The target is a bacterial methylated-DNA--[protein]-cysteine S-methyltransferase.

Target sequence: MTSFTEKVIDIIQNIPEGKVMTYGQIARLAGNHRAARQVARILHSMSKKYGLPWHRVINAKGQIAIADEGAYQEQVMNLQMEGVEVGVNGSVDLDKYQAGS

Starting minibinder: NKKELKKYAEKLIKINDVIIKEIKKRPGKQSRRRKIIIKKFEEIKELYRNADDDDEKDIKKIIIIGKLLIKNARKYIDDEFIKEVEEEIKKQ

Structure prediction before any mutation:
Amino acid sequence: MTSFTEKVIDIIQNIPEGKVMTYGQIARLAGNHRAARQVARILHSMSKKYGLPWHRVINAKGQIAIADEGAYQEQVMNLQMEGVEVGVNGSVDLDKYQAGS
Amino acid sequence: NKKELKKYAEKLIKINDVIIKEIKKRPGKQSRRRKIIIKKFEEIKELYRNADDDDEKDIKKIIIIGKLLIKNARKYIDDEFIKEVEEEIKKQ
């Protein structure tokens, strides 16, 4: 697997339970630090097909900034069930929960 | 319409109340997932009690979370029990 899309899928599939990554972090690790929006598109189109743990991906401010209320609540609940603290505004402490590299 | 949405939200709360009581009867240690499910249910009950009659946004949020709770309860309660509860409440 050599494409940017394949690298993004692999990185997301390997985010540990109880940890998060940001869209920009994933884009950088996949080889294009400018492609955070492309990471979001891949998550939208391919999460179901590949069973991606999309709930572990948040924005650079450490926030669940999804406008769709259903997806927002699902992400909050799934993170909480993995032991990630989620604030009332959908905030996650990146210092505590961001997976490395 | 708003009256149908509110009645549906009320039914989801009733369904979840039966399911949560059944989950609580199970022996064993209190898991993180079980604790979150119970806490989220208490939150939507509070939201429903405080909701303005015309607050469609809050009612839709209750419905969203209520459905998510039933989905997550399937790890603790068999599908047949959940379907029986759903059918019994729908008859009301």

All structures and outcomes here are computed predictions, and no binding has been measured.

## Step 1: positions 26 and 31

With tyrosine in place of Arg26 and proline in place of Ser31, the binder ranks level with the starting design, which remains the reference. Both are loop positions that make no lasting contact with the target before or after, although the binder's Arg32 loses touch with target Met81.

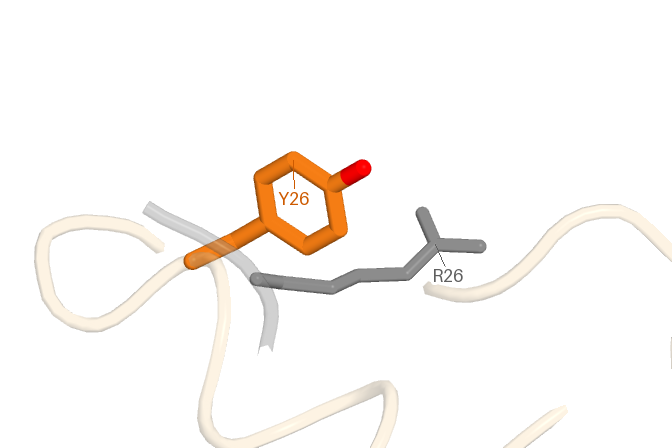
Tyrosine in place of Arg26, with no target residue near enough to draw; close-ups show old side chains in gray, new ones in orange and target residues in blue. In every panel, a dashed line is a polar contact in that particular model; a bond that most other predictions lack is treated as absent in the text.

## Step 2: positions 32, 33 and 36

Isoleucine in place of Arg32, lysine in place of Arg33 and valine in place of Ile36, all in helix 2, are together predicted to strengthen binding. This variant becomes the reference. Ile32 keeps target Met81 and Gly83 but gives up Glu82, Lys33 still meets Met81, and Val36 retains Gln80 and Met81. Smaller side chains may fit more easily around the methionine, though no single mutation can be credited.

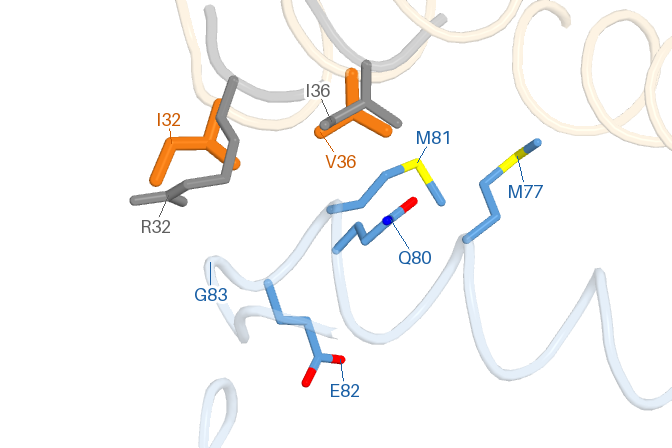
Isoleucine in place of Arg32 and valine in place of Ile36, beside target Gln80, Met81 and Gly83.

## Step 3: positions 33 and 61

Leucine in place of Lys33 with glutamine in place of Lys61 ranks far worse. Leu33 still rests against target Met81, and Gln61, in helix 3, grazes Glu69 as well as Gln73. These contacts do not explain the drop. Each mutation removes a positive charge, which may matter near an acidic target surface.

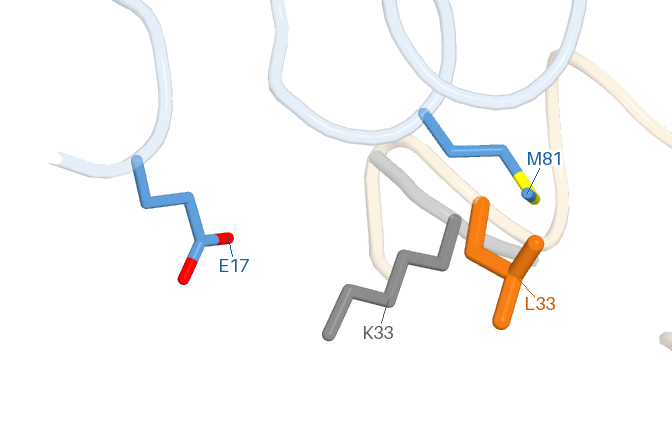
Leucine in place of Lys33, with target Glu17 and Met81.

## Step 4: positions 40 and 71

Arginine in place of both Lys40 and Lys71 leaves the ranking essentially unchanged, so the reference stands. In helix 2, position 40 trades a hydrogen bond to target Gln80 for one to Gln73 and lies against Met77. In helix 3, Arg71 preserves the salt bridge to target Glu74, as expected with the charge conserved.

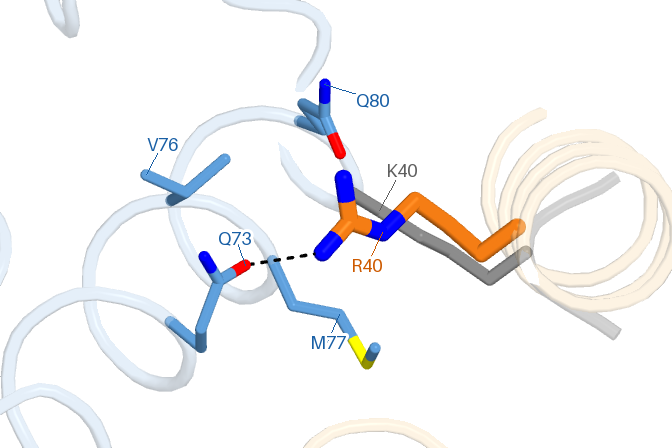
Arginine in place of Lys40, near target Gln73, Met77 and Gln80.

## Step 5: position 37

Leucine in place of Ile37 makes no appreciable difference and is not retained. A glancing contact from helix 2 to target Met81 becomes firmer, and the binder's Lys33 gains a salt bridge to target Glu17. Either hydrophobic isomer appears adequate here.

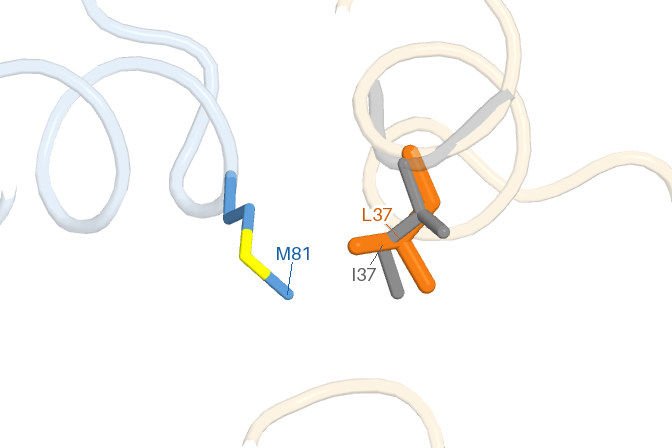
Leucine in place of Ile37, next to target Met81.

## Step 6: positions 37 and 40

A variant with valine in place of Ile37 and arginine in place of Lys40 ranks alongside the reference without displacing it. Val37 sits more closely against target Met81, and Arg40 again shifts the hydrogen bond from Gln80 to Gln73. Either glutamine seems an acceptable partner.

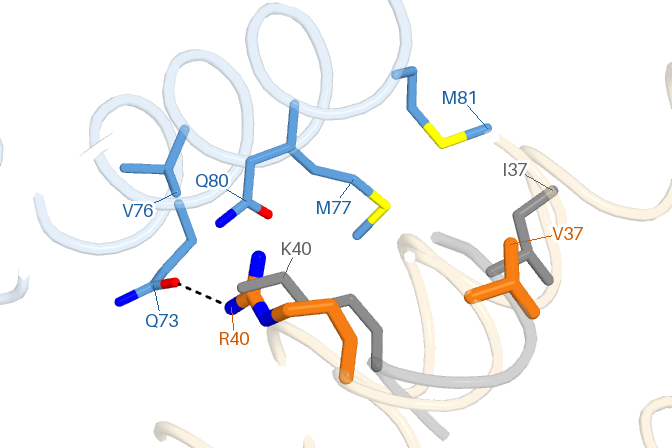
Valine in place of Ile37 and arginine in place of Lys40, facing target Gln73, Gln80 and Met81.

## Step 7: positions 69 and 86

Isoleucine in place of both Leu69 and Glu86 ranks better, and both mutations enter the reference. The binder's position 69, in helix 3, now only brushes target Met77, while position 86, in helix 4, has no persistent target contact in either form. The gain may therefore arise within the binder's own fold, from either mutation or both.

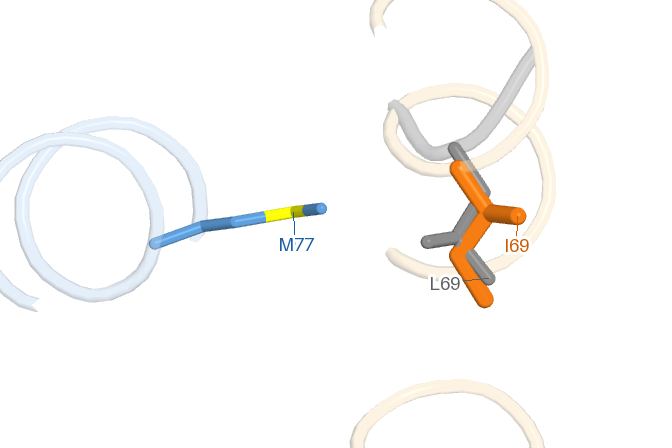
Isoleucine in place of Leu69, beside target Met77.

## Step 8: positions 33, 64 and 65

Leucine in place of Lys33, valine in place of Ile64 and lysine in place of Ile65 are predicted to weaken binding sharply. The variant cannot be placed reliably on the target. In the reference, Ile64 of helix 3 covers target Glu69, Gly70 and Gln73, and Ile65 adjoins Gln73. Shortening one and charging the other may disrupt this patch, but Leu33, shared with step 3, could also be responsible.

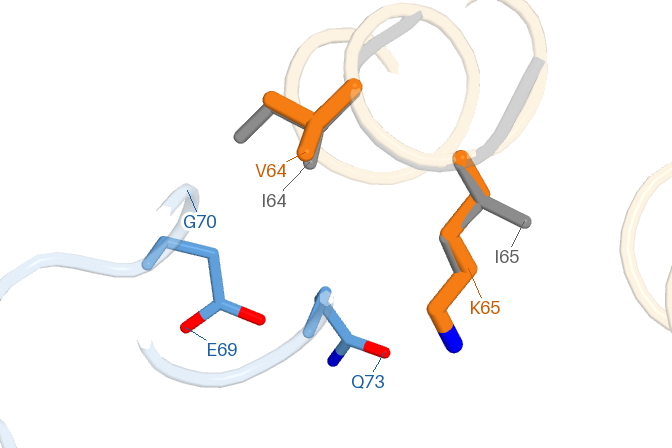
Valine in place of Ile64 and lysine in place of Ile65, overlaid on the earlier design's pose near target Glu69, Gly70 and Gln73.

## Step 9: position 58

Glutamate in place of Asp58 is neutral in the ranking and is not adopted. This helix 3 position keeps its charge, and neither side chain engages the target consistently.

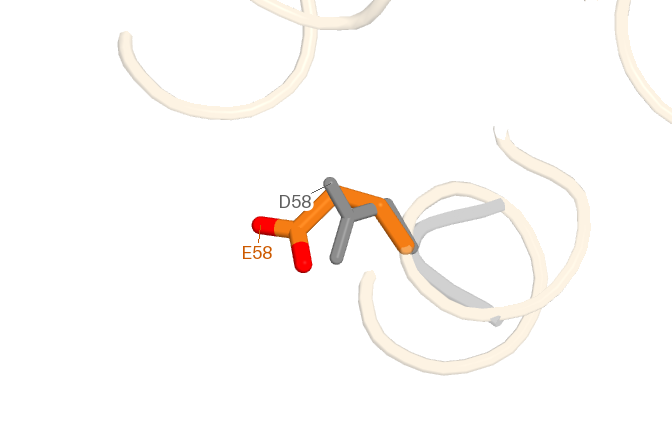
Glutamate in place of Asp58, with no target residue close enough to show.

## Step 10: positions 61 and 72

With tyrosine in place of Lys61 and methionine in place of Asn72, predicted binding is about the same, and the reference is kept. Tyr61 leans on target Gln73, which lysine only skims, and Met72 in helix 3 meets target Met77 and Met81 as asparagine does. A positive charge at position 61 thus seems dispensable, at least in this pairing.

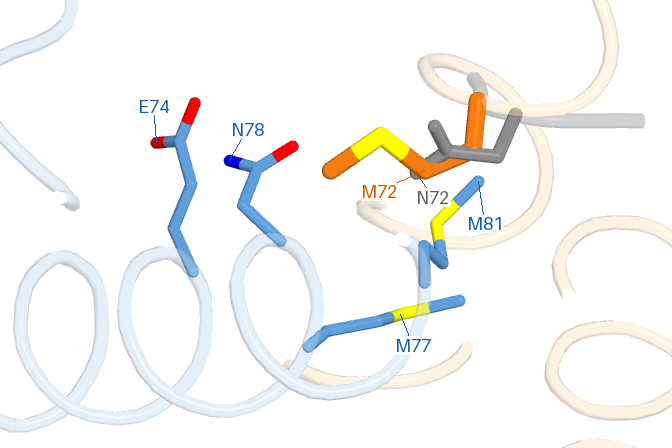
Methionine in place of Asn72, among target Glu74, Met77, Asn78 and Met81.

## Step 11: positions 32, 36 and 44

Combining asparagine in place of Ile32, phenylalanine in place of Val36 and leucine in place of Ile44 ranks much worse. Asn32 loses target Gly83, and position 44 stays off the interface. Phe36 adds target Met77 to Gln80 and Met81, while the binder's Asn72 loses Met77. The ring may crowd the methionines, although its effect is not isolated.

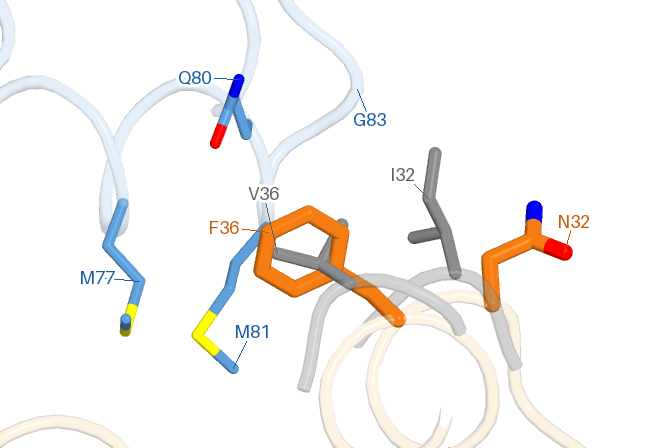
Asparagine in place of Ile32 and phenylalanine in place of Val36, with target Met77, Gln80, Met81 and Gly83.

## Step 12: positions 37, 61 and 68

Lysine in place of Ile37, valine in place of Lys61 and histidine in place of Leu68 rank far below the reference, with no dependable binding arrangement predicted. Ile37 normally borders target Met77 and Met81, and Leu68 of helix 3 lies across Gln73 and Glu74. Making both more polar plausibly spoils the hydrophobic face, though Val61 may contribute.

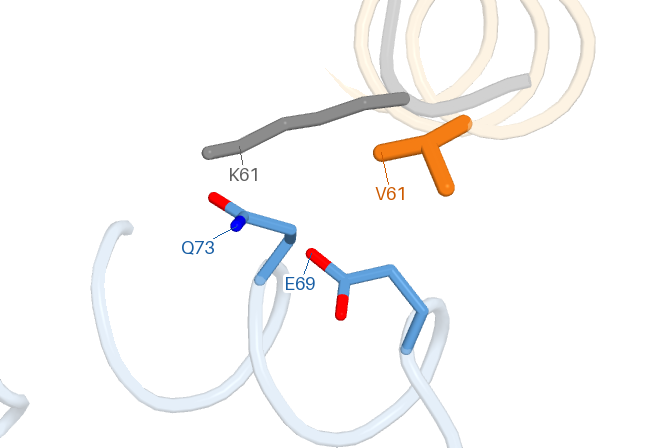
Valine in place of Lys61, superimposed on the earlier design's pose beside target Glu69 and Gln73.

## Step 13: positions 37 and 69

Valine in place of Ile37 and tryptophan in place of Ile69 greatly weaken predicted binding. Trp69 reaches target Met77 and Met81, but the binder's Lys40 loses Met77 and its hydrogen bond to Gln80, and Ile64 loses Gly70. Since Val37 is tolerated in step 6, the likelier cause is the bulky indole pushing the interface out of register.

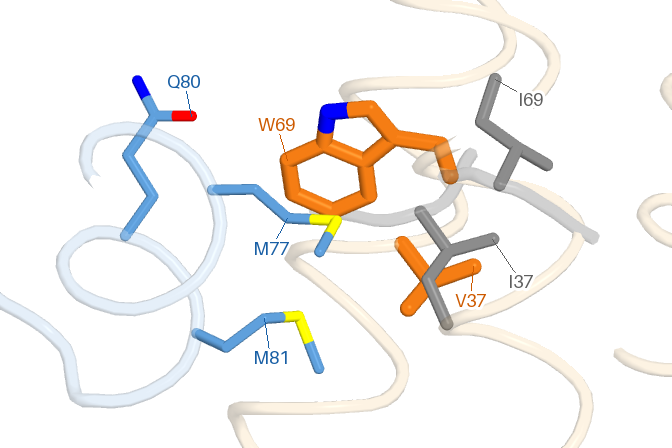
Valine in place of Ile37 and tryptophan in place of Ile69, near target Met77, Gln80 and Met81.

## Step 14: position 76

Valine in place of Tyr76 ranks better and is carried into the reference. Neither residue at this helix 3 position holds a contact with the target. However, the binder's Val36 gains target Met77, and Ile37 settles against Met81. Removing the ring may let helix 2 sit closer to the methionines.

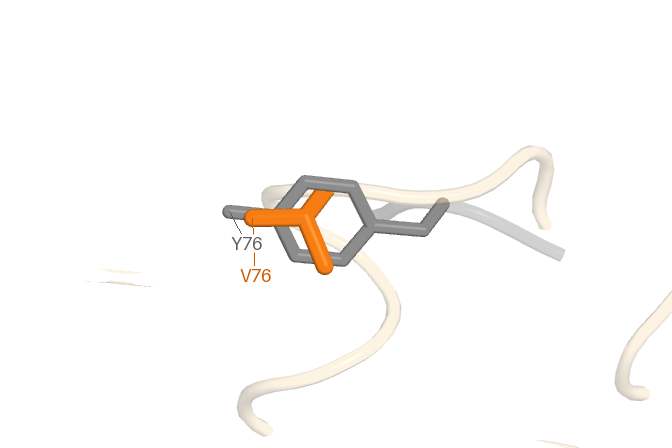
Valine in place of the binder's Tyr76, with no target residue within drawing range.

## Step 15: position 72

Arginine in place of Asn72 is predicted to weaken binding substantially. It keeps target Met77 and Met81 and adds a salt bridge to Glu74 and a hydrogen bond to Asn78, so the contacts alone would suggest an improvement. The cost of confining a large charged group beside the methionines may outweigh those bonds.

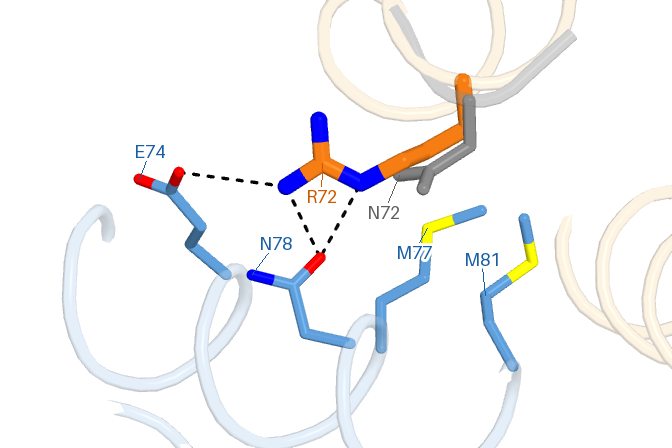
Arginine in place of Asn72, surrounded by target Glu74, Met77, Asn78 and Met81.

## Step 16: position 40

Tyrosine in place of Lys40 ranks on a par with the reference, which stands. It preserves the contact with target Met77 and the hydrogen bond to Gln80, and also lies against that glutamine. Elsewhere gains and losses may cancel: the binder's Lys33 and Asn72 bond to target Glu17 and Asn78, respectively, while Val36 loses Met77 and Ile65 loses Gln73.

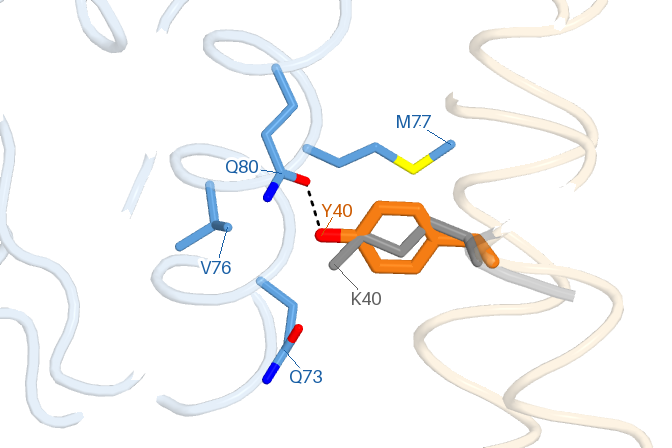
Tyrosine in place of Lys40, alongside target Gln73, Met77 and Gln80.

## Step 17: positions 37, 68 and 72

With lysine in place of Ile37, phenylalanine in place of Leu68 and aspartate in place of Asn72, the design ranks far worse. Lys37 scarcely reaches target Met81, Asp72 loses Met77, and Phe68 abandons Gln73 and Glu74 for Met77, Asn78 and Met81. The salt bridge from the binder's Lys71 to target Glu74 also disappears. New charges near the methionines and a shifted helix 3 are both plausible causes.

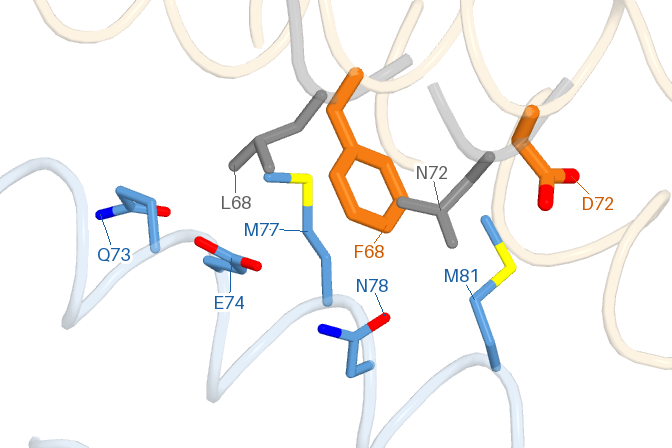
Phenylalanine in place of Leu68 and aspartate in place of Asn72, opposite target Gln73, Glu74, Met77, Asn78 and Met81.

## Step 18: position 72

Serine in place of Asn72 ranks worse, so asparagine stays. Serine keeps target Met81 but loses Met77, suggesting that it is too short to span the pair.

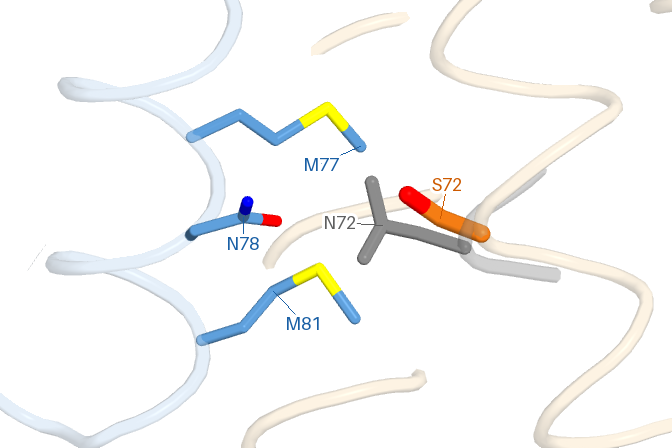
Serine in place of Asn72, near target Met77, Asn78 and Met81.

## Final design and target preferences

The best design is the reference from step 14, carrying Ile32, Lys33, Val36, Ile69, Val76 and Ile86. It ranks far better than the start, and its interface is predicted with confidence.

Final minibinder: NKKELKKYAEKLIKINDVIIKEIKKRPGKQSIKRKVIIKKFEEIKELYRNADDDDEKDIKKIIIIGKLIIKNARKVIDDEFIKEVIEEIKKQ

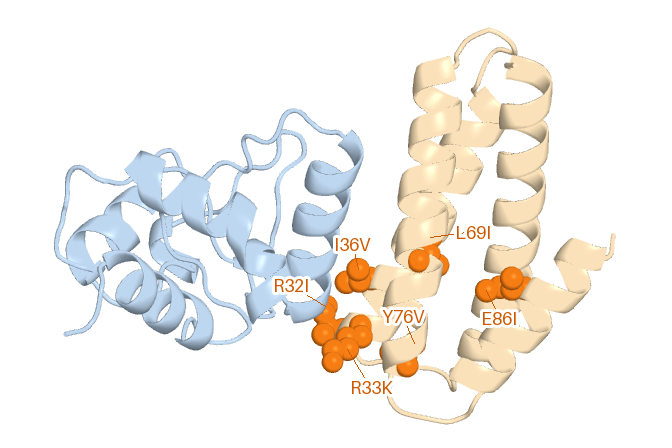
The final complex, with the target in pale blue, the binder in pale orange and side chains that differ from the start as orange spheres.

The predictions favor a binder whose helices 2 and 3 fit closely around the target helix bearing Met77 and Met81. Compact aliphatic side chains suit binder positions 36 and 37 against these methionines, with Lys33 alongside Met81. Position 72 does best uncharged and long enough to reach both, as asparagine and methionine are. Position 40 accepts lysine, arginine or tyrosine, each able to hydrogen-bond to a target glutamine. Further along, the binder's Ile64, Ile65 and Leu68 cover the target surface from Glu69 to Glu74, and lysine or arginine at 71 pairs with Glu74.

The predictions disfavor arginine or serine at binder position 72 and probably tryptophan at 69, while valine outranks tyrosine at 76. Leucine at 33, phenylalanine at 36, lysine at 37 and replacements at 64, 65 or 68 are suspect, though tested only in combinations. Extra contacts from large side chains bring no predicted advantage here, and a snug fit with modest ones appears to serve better.